# Fitting a minibinder to an Odoribacter laneus acyltransferase

The starting design is a 63-residue minibinder with three helices and an acidic tail. It lies along the N-terminal helix of an acyltransferase from Odoribacter laneus and reaches a nearby loop.

Target sequence, possibly one domain of the enzyme: MKKFLKKIINSFIKWHYRECVTFIGENHKLYYSTKIHKTQDSEIVLHSNTRIHGLISCRFGGKVEMGPWSQLGPGSKILCSNSVSVGAYTAIAQNVTICDNNNHPVDPEFRRKMRLTPEGHEMRSWHYAENKPIVIGENVWVGENVRICKGVTIGDNSVIGACSVVTKDVPSNAIAAGNPARIVKTDIHLRKY

Starting design: MSDSAQELVDSFRKNRDQGVKIIRQEYREEGGDASEAELLRLLDEVIDYLMDDDDDEDDDDDD

In silico complex, binder last:
């Protein structure tokens, strides 16, 4: 009974988000804690066997794409206004933030004007913040509590250590960790396990 | 109850015909069929389940 009810709930959640998400293939897993929204000019694509526990917010013409067998862990967020792509088999653990923008403009005068604008006005949104695409490759492991900043590319098979702040590209087959993250190990595909 | 669950409950209540269709389809995939009365009863069970915040989302998930 409990598993049957969960299947019904997953099917209804997919229906609920049918106008927000382009579902490609099958076996998408969504949960009652999942939250997905986009602006009309934005696009969110979930491929086969994706699991989305957290939040996907895609606004202002942004594009989010989650490759097959990838997952967004509990409490994790994708905040997109440009482009965020996640390759196949990539595991994004819990409480990760992937944000391709600065939320607010850096310019102090612009920020002052934003504070004087009524709440809910478009000027107060992160529409006016600098953004750059984020690309997370295939078979990447993003540890819990990581932040991935705008413009970052993480190469295939790489690992981002828990609690890291990734501000620069990480090559394929590497481990990066720290705040700011630094390359700790390379050529992890050549190691004996 | 979480904000996401409340949104789903509200959506489910607003779209009961769609809920019935989903439940019927899941029944057919299990090789069964159910009367409309049974489908409506299960619809209410789903709503009750969503309003119970005690459950872990990862628990007993589909393999």
């Amino acid at each position: 009974m409990k598993k049957f009810l969960k299947k019904i709930i997953n099917s209804f959640i997919k229906w609920h988000y049918r106008e927000c998400v382009t579902f490609i293939g099958e076996n998408h897993k969504l949960y009652y804690s999942t939250k997905i929204h986009k602006t009309q000019d934005s696009e969110i694509v979930l491929h086969s066997n994706t699991r989305i526990h957290g939040l996907i917010s895609c606004r202002f013409g942004g594009k989010v794409e989650m490759g097959p067998w990838s997952q967004l862990g509990p409490g994790s967020k994708i905040l997109c206004s440009n482009s965020v792509s996640v390759g196949a088999y990539t595991a994004i653990a819990q409480n990760v933030t992937i944000c391709d923008n600065n939320n607010h403009p850096v310019d102090p005068e612009f920020r002052r004007k934003m504070r004087l604008t009524p709440e809910g006005h478009e000027m107060r949104s992160w529409h006016y913040a600098e953004n750059k695409p984020i690309v997370i490759g295939e078979n990447v492991w993003v540890g819990e509590n990581v932040r991935i900043c705008k413009g970052v590319t993480i190469g295939d098979n790489s690992v981002i250590g828990a609690c890291s702040v990734v501000t620069k590209d990480v090559p394929s087959n590497a481990i990066a960790a720290g705040n700011p993250a630094r390359i700790v190990k390379t050529d992890i595909h050549l190691r004996k396990y | 109850m979480s904000d996401s669950a409340q949104e789903l409950v509200d959506s489910f209540r607003k779209n009961r015909d769609q809920g019935v269709k989903i439940i019927r389809q899941e029944y057919r995939e299990e090789g069964g069929d159910a009367s409309e009365a049974e489908l409506l009863r299960l619809l209410d069970e789903v709503i009750d389940y969503l309003m119970d915040d005690d459950d872990d989302e990862d628990d007993d998930d589909d393999d």

Binder helix 1 sits by target Phe12, Ile13 and His16, helix 2 follows the target from Phe4 to Trp15, and helix 3 covers target Leu5, Ile8 and Ile9. In the tail, Glu57 hydrogen-bonds to target Tyr32 and Ser33.

All structures and shifts in binding here are computed, and none has been checked by experiment. Every change is made to the binder, and each design is built on and compared with the best so far, called the reference.

## Helix 3 and the acidic tail

What does Tyr49Gln + Asp60Glu do to the starting design?

Prediction: Binding stays about the same. Tyr49 in helix 3 spans target Lys2, Leu5, Lys6 and Ile9, whereas glutamine keeps only Ile9. Position 60 loses a faint touch on target Lys6. The ring's broad coverage seems dispensable, at least in this pairing.

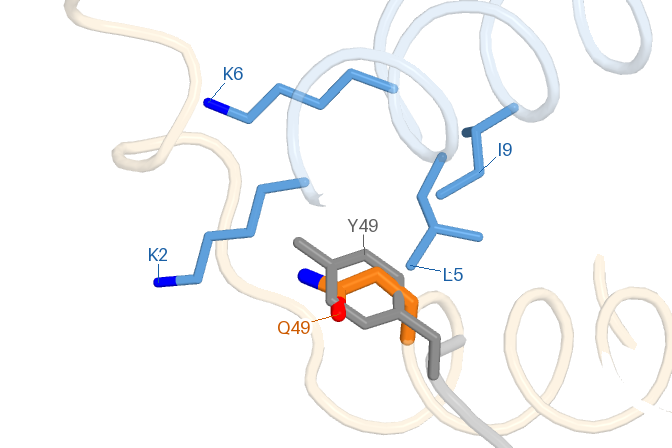
Tyr49Gln beside target Lys2, Leu5, Lys6 and Ile9, with the old side chain gray, the new one orange and target residues blue. These views use one predicted model apiece and draw its polar contacts as dashes; the discussion ignores those that don't recur across predictions.

What about removing a charge from helix 3 with Glu45Gln?

Prediction: No real difference in binding is expected. Both side chains only graze target Met1 and Leu5, so the charge probably contributes little.

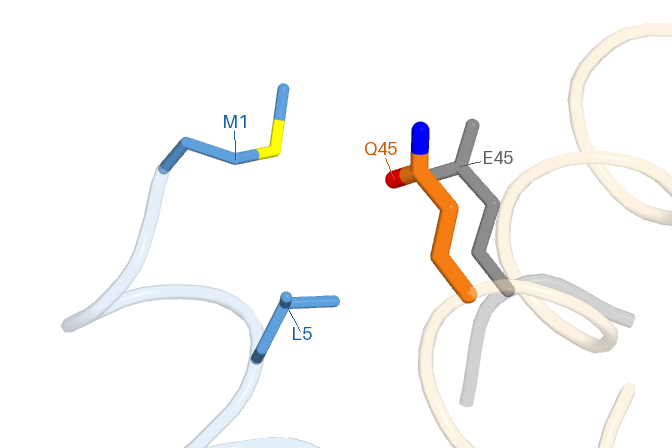
Glu45Gln with target Met1 and Leu5.

How does Leu42Phe, a turn earlier, fare?

Prediction: It is an equally good predicted binder. Leucine just brushes target Phe4, while phenylalanine rests against Met1, Phe4 and Leu5. More contact does not automatically bring an advantage.

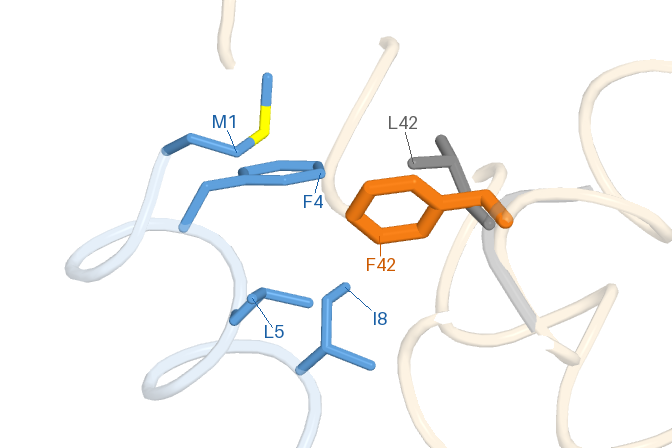
Leu42Phe with target Met1, Phe4, Leu5 and Ile8.

And if a charge is reversed, with Glu45Lys?

Prediction: Binding is again essentially unchanged. Lysine retains only a glancing contact with target Met1. Acid, amide and base all serve here, suggesting a peripheral position.

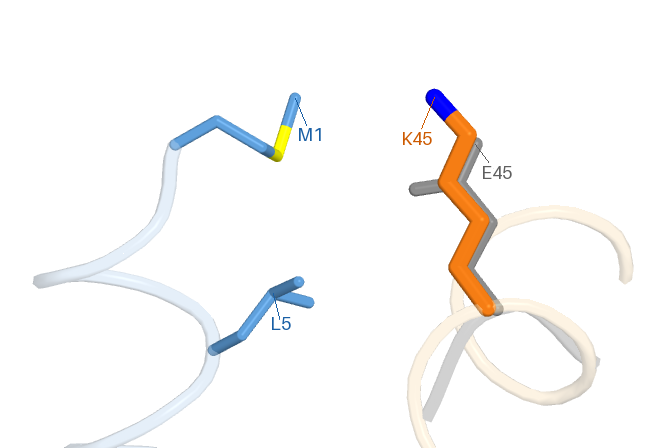
Glu45Lys with target Met1 and Leu5.

What follows from Asp59Glu + Asp60Ser in the tail?

Prediction: The design is expected to bind about as well as the reference. Both aspartates skim target Lys6, and neither replacement finds a lasting partner, so there was probably little to lose.

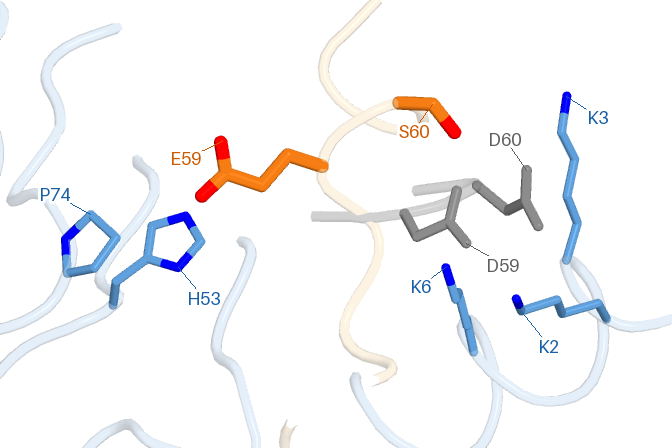
Asp59Glu + Asp60Ser with target Lys2, Lys3, Lys6, His53 and Pro74.

## Helix 2 and the flanking contacts

What happens when helix 2 receives Ile22Thr + Glu30Asp?

Prediction: This is a poorer predicted binder. Ile22 lies against target Ile8, Ser11 and Phe12, and the smaller, more polar threonine loses Ile8. Asp30 preserves the salt bridge to target Lys7 but gives up Phe4. Thinner hydrophobic coverage is a plausible cause, though either change could be responsible.

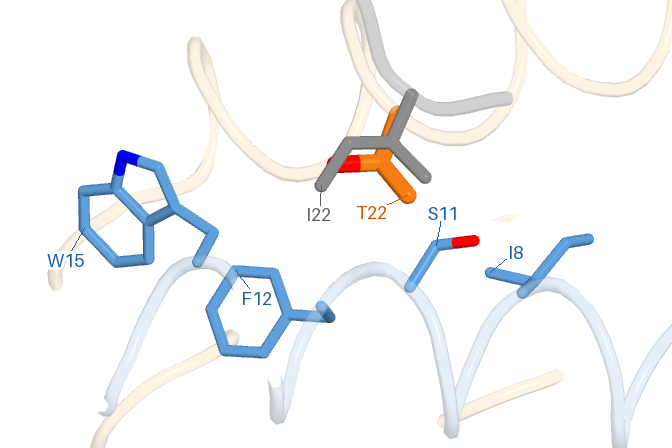
Ile22Thr with target Ile8, Ser11, Phe12 and Trp15.

How does the same helix respond to Ile23Val + Glu26Pro?

Prediction: A far weaker binder is expected. In the reference, Ile23 touches target Ile8, while Glu26 meets Phe4 and Ile8 and hydrogen-bonds to Ser11. The new design cannot be placed reliably on the target. Proline lacks the backbone NH that a helix needs, making it the likelier culprit, but it is not tested alone.

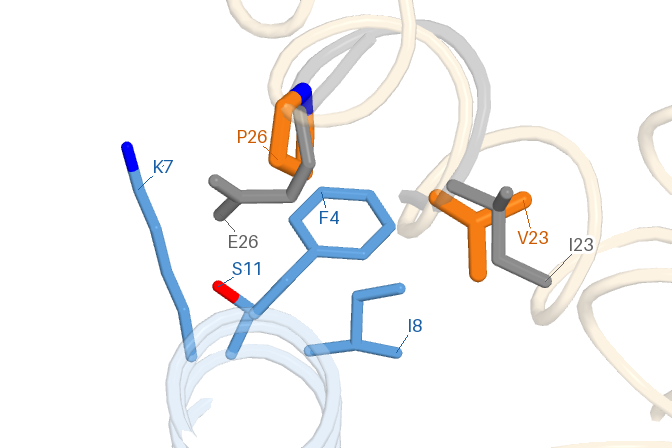
Ile23Val + Glu26Pro with target Phe4, Lys7, Ile8 and Ser11.

Back in the tail, what does Asp60Ile bring?

Prediction: Binding remains roughly level. Isoleucine trades the light touch on target Lys6 for contact with His53 and Pro74, while binder Glu57 loses its hydrogen bonds to target Tyr32 and Ser33. Gain and loss may offset each other.

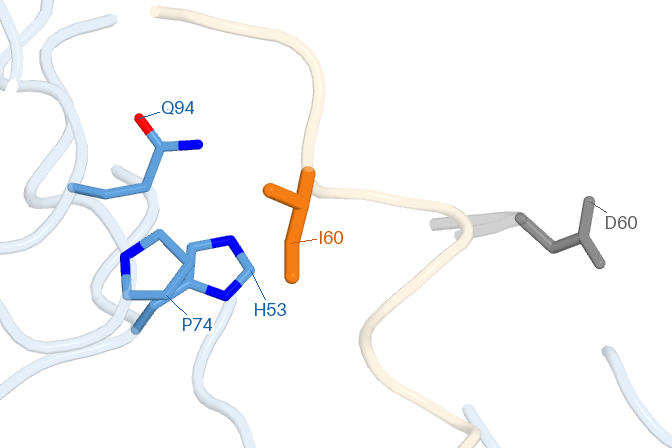
Asp60Ile with target His53, Pro74 and Gln94, the old binder overlaid on the new pose.

What comes of Glu7Lys + Gln18Leu, in helices 1 and 2?

Prediction: The pair is predicted to impair binding severely. Glu7 originally forms a salt bridge with target Lys35, and Gln18 leans on target Trp15. No trustworthy arrangement emerges after the changes. Lysine facing lysine could be repulsive, although Leu18 may also contribute.

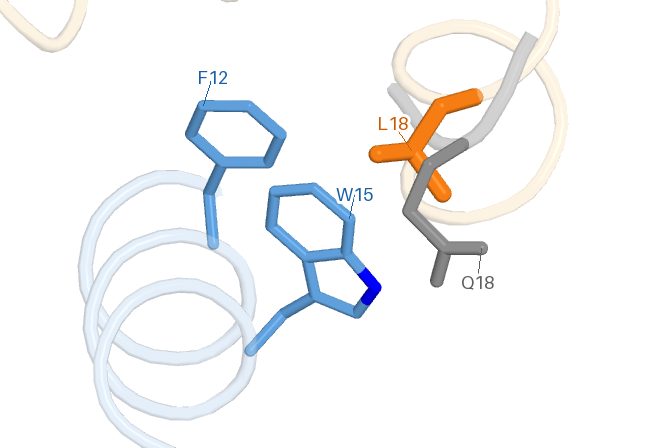
Gln18Leu with target Phe12 and Trp15.

What does Glu29Arg do in helix 2?

Prediction: It is a better predicted binder and becomes the reference. Glutamate has no persistent partner, and arginine only grazes target Ser11, which hardly explains the gain. Elsewhere, binder Asp60 gains a salt bridge to target Arg51, and Glu45 and Tyr49 reach target Leu5 and Tyr32, respectively, while Val46 and Leu50 lose some contact. The benefit may be indirect.

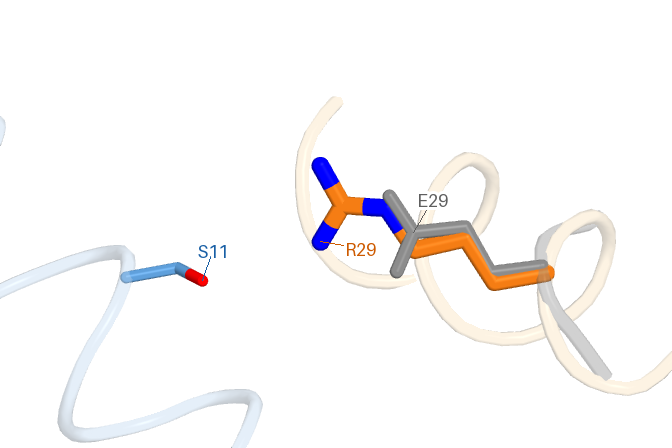
Glu29Arg with target Ser11.

## The aromatic patch by helix 1

With Arg29 in place, how does Ser11Thr + Gln18Ala fare?

Prediction: The design is expected to be a weaker binder. Binder Ser11 touches target Phe12 and hydrogen-bonds to His16; threonine exchanges both for Trp15. Ala18 still touches that tryptophan, but binder Ile22 loses target Ile8 and Val46 loses Ile9. The cost cannot be assigned to one change.

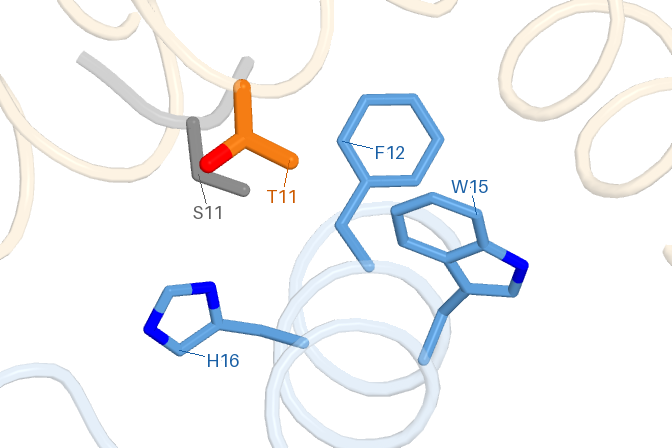
Ser11Thr with target Phe12, Trp15 and His16.

And what of Ser4Ile + Ser11Thr?

Prediction: This pair is predicted to improve binding, and it becomes the reference. Ser4 touches target Lys35 and hydrogen-bonds to the Tyr32 backbone, whereas isoleucine settles against His16 and Tyr32, rings that suit a nonpolar neighbor. Thr11 again moves to target Trp15, and binder Glu7 swaps its Lys35 salt bridge for a hydrogen bond to target His16. Since Thr11 appears in both designs, their difference points to Ile4, the retained Gln18, or both.

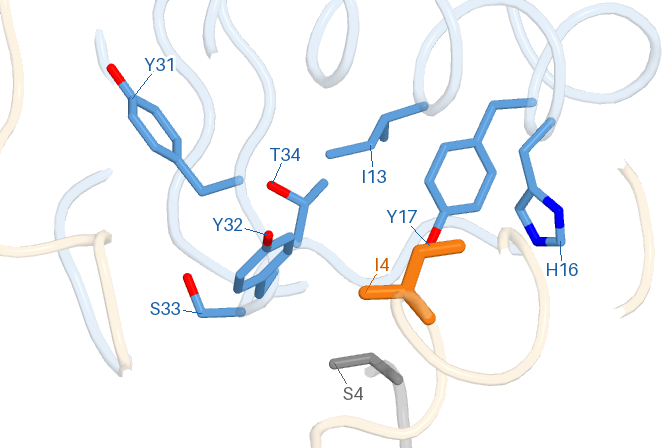
Ser4Ile with target Ile13, His16, Tyr17, Tyr32 and Ser33.

## The hydrophobic face and its rim

What is the effect of Glu30Ser + Asp53Ala, in helix 2 and the tail?

Prediction: Binding is comparable to the reference. Serine drops the salt bridge to target Lys7 and scarcely reaches Phe4. Ala53 meets target Tyr32, where aspartate had no regular partner. Either the bridge matters little or new contact compensates.

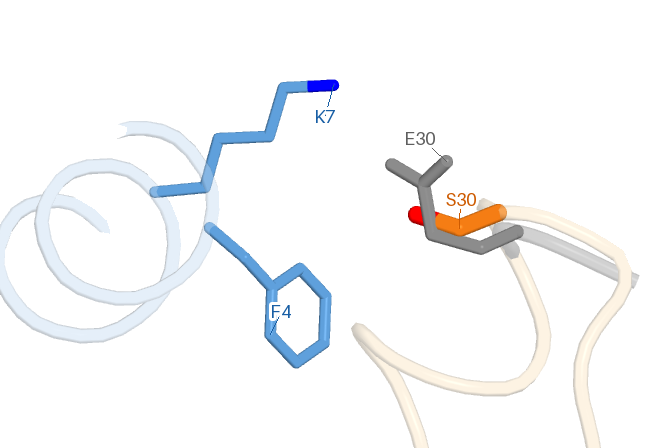
Glu30Ser with target Phe4 and Lys7.

How does helix 3 take Leu43Arg?

Prediction: The result is a much poorer predicted binder. Leu43 rests against target Phe12, but arginine makes no stable contact, and binder Asp59 loses its salt bridge to target Lys6. A long, charged side chain probably suits this hydrophobic spot badly and may also disturb the binder's own fold.

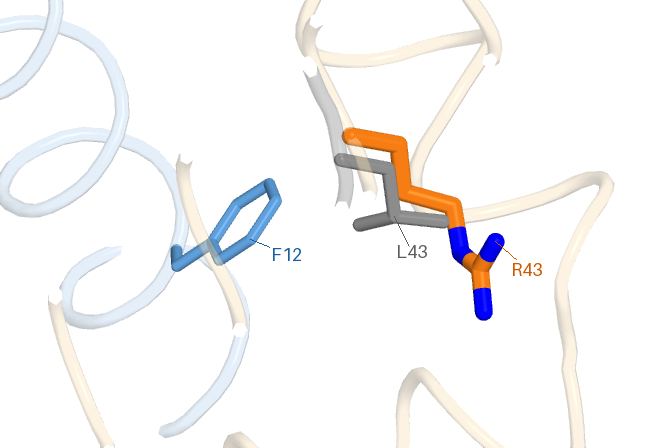
Leu43Arg with target Phe12.

What about Thr11Leu in helix 1?

Prediction: Weaker binding is expected. Both residues touch target Trp15, so the contacts leave the decline unexplained. Leucine may simply be too large.

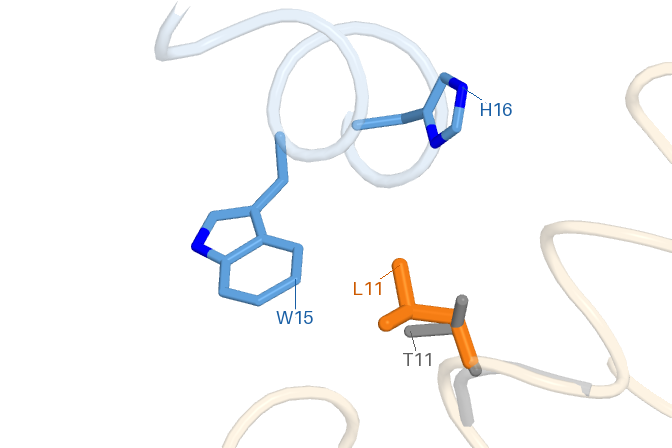
Thr11Leu with target Trp15 and His16.

Where does Ser2Glu + Glu26Tyr lead?

Prediction: These changes are predicted to impair binding. Position 2, near the binder's start, merely shifts a faint contact from target Tyr32 to Lys35. Tyr26 keeps target Phe4 and Ile8 and adds Lys7, but loses the Ser11 hydrogen bond. Binder Glu30 also loses target Phe4 and Lys7, so the ring may be crowding its neighbor.

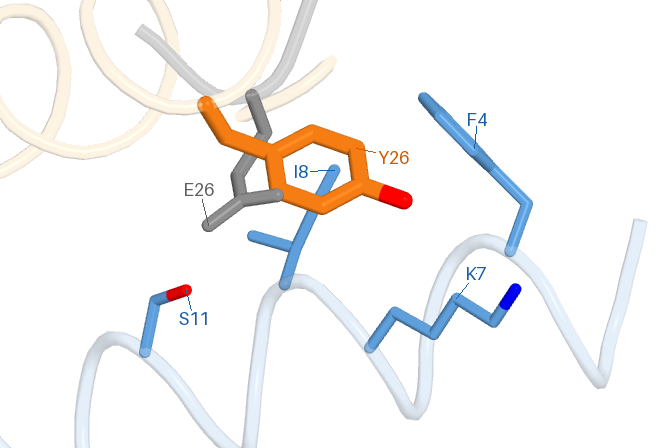
Glu26Tyr with target Phe4, Lys7, Ile8 and Ser11.

What results from Phe12Lys + Leu50Phe, in helices 1 and 3?

Prediction: The design is expected to be a much weaker binder. Binder Phe12 nestles against target Phe12 and Trp15, and lysine holds neither. Phe50 adds target Phe12 and Ile13 to leucine's Ile9 and Tyr32. Losing the aromatic contact seems the likelier cause, though the bulkier Phe50 could share the blame.

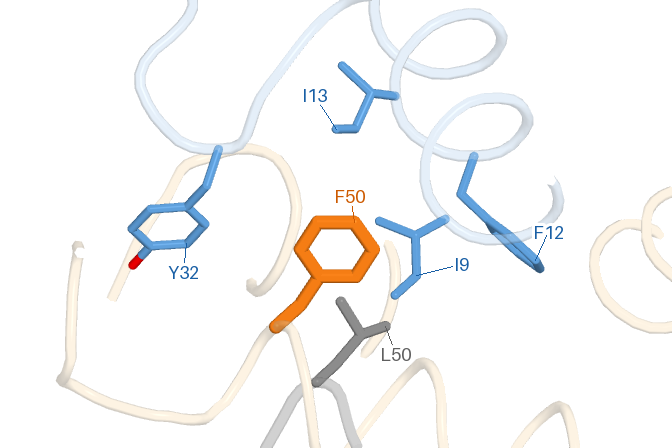
Leu50Phe with target Ile9, Phe12, Ile13 and Tyr32.

How does Glu26Gln + Asp60Ser compare?

Prediction: There is no appreciable shift in binding. Gln26 meets target Phe4, Lys7 and Ile8, and Ser60 gives up a hydrogen bond to target Tyr31. Like tyrosine, glutamine loses the bond to target Ser11, so that loss alone is unlikely to explain the Tyr26 design.

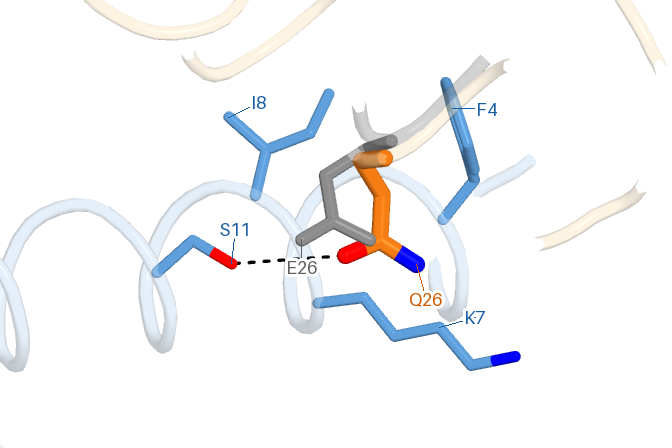
Glu26Gln with target Phe4, Lys7, Ile8 and Ser11.

## The interface as a whole

The best design carries Ser4Ile + Ser11Thr + Glu29Arg. It is a far better predicted binder than the start, with a confidently modelled interface.

Final design: MSDIAQELVDTFRKNRDQGVKIIRQEYRREGGDASEAELLRLLDEVIDYLMDDDDDEDDDDDD

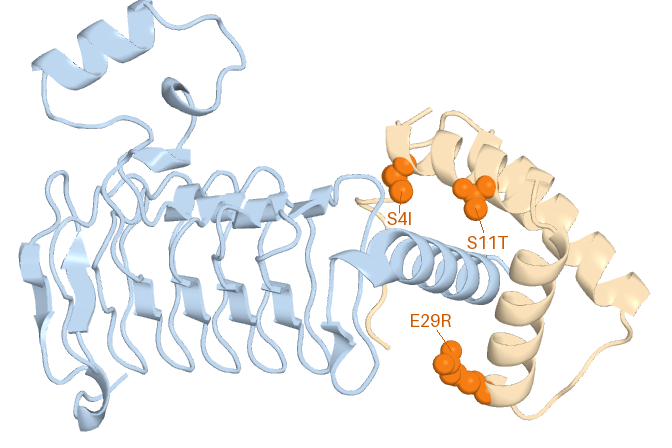
The whole final complex, with the target pale blue, the binder pale orange and side chains that differ from the start as orange spheres.

The predictions favor a continuous nonpolar surface against target Ile8, Phe12, Trp15 and His16, supplied by binder Leu8, Phe12, Ile22, Ile23, Leu43 and Val46. They also favor Ile4 by target His16 and Tyr32, paired with a compact Thr11 by Trp15, and Arg29 for reasons that remain unclear. Glu7 and Gln18 are best retained, as is a medium-sized polar side chain at position 26. Position 45 and the tail's position 60 accept varied chemistry.

The predictions argue against arginine at 43 and leucine at 11. With less certainty, because the changes come in pairs, they also disfavor lysine at 7 or 12, threonine at 22, and proline or tyrosine at 26.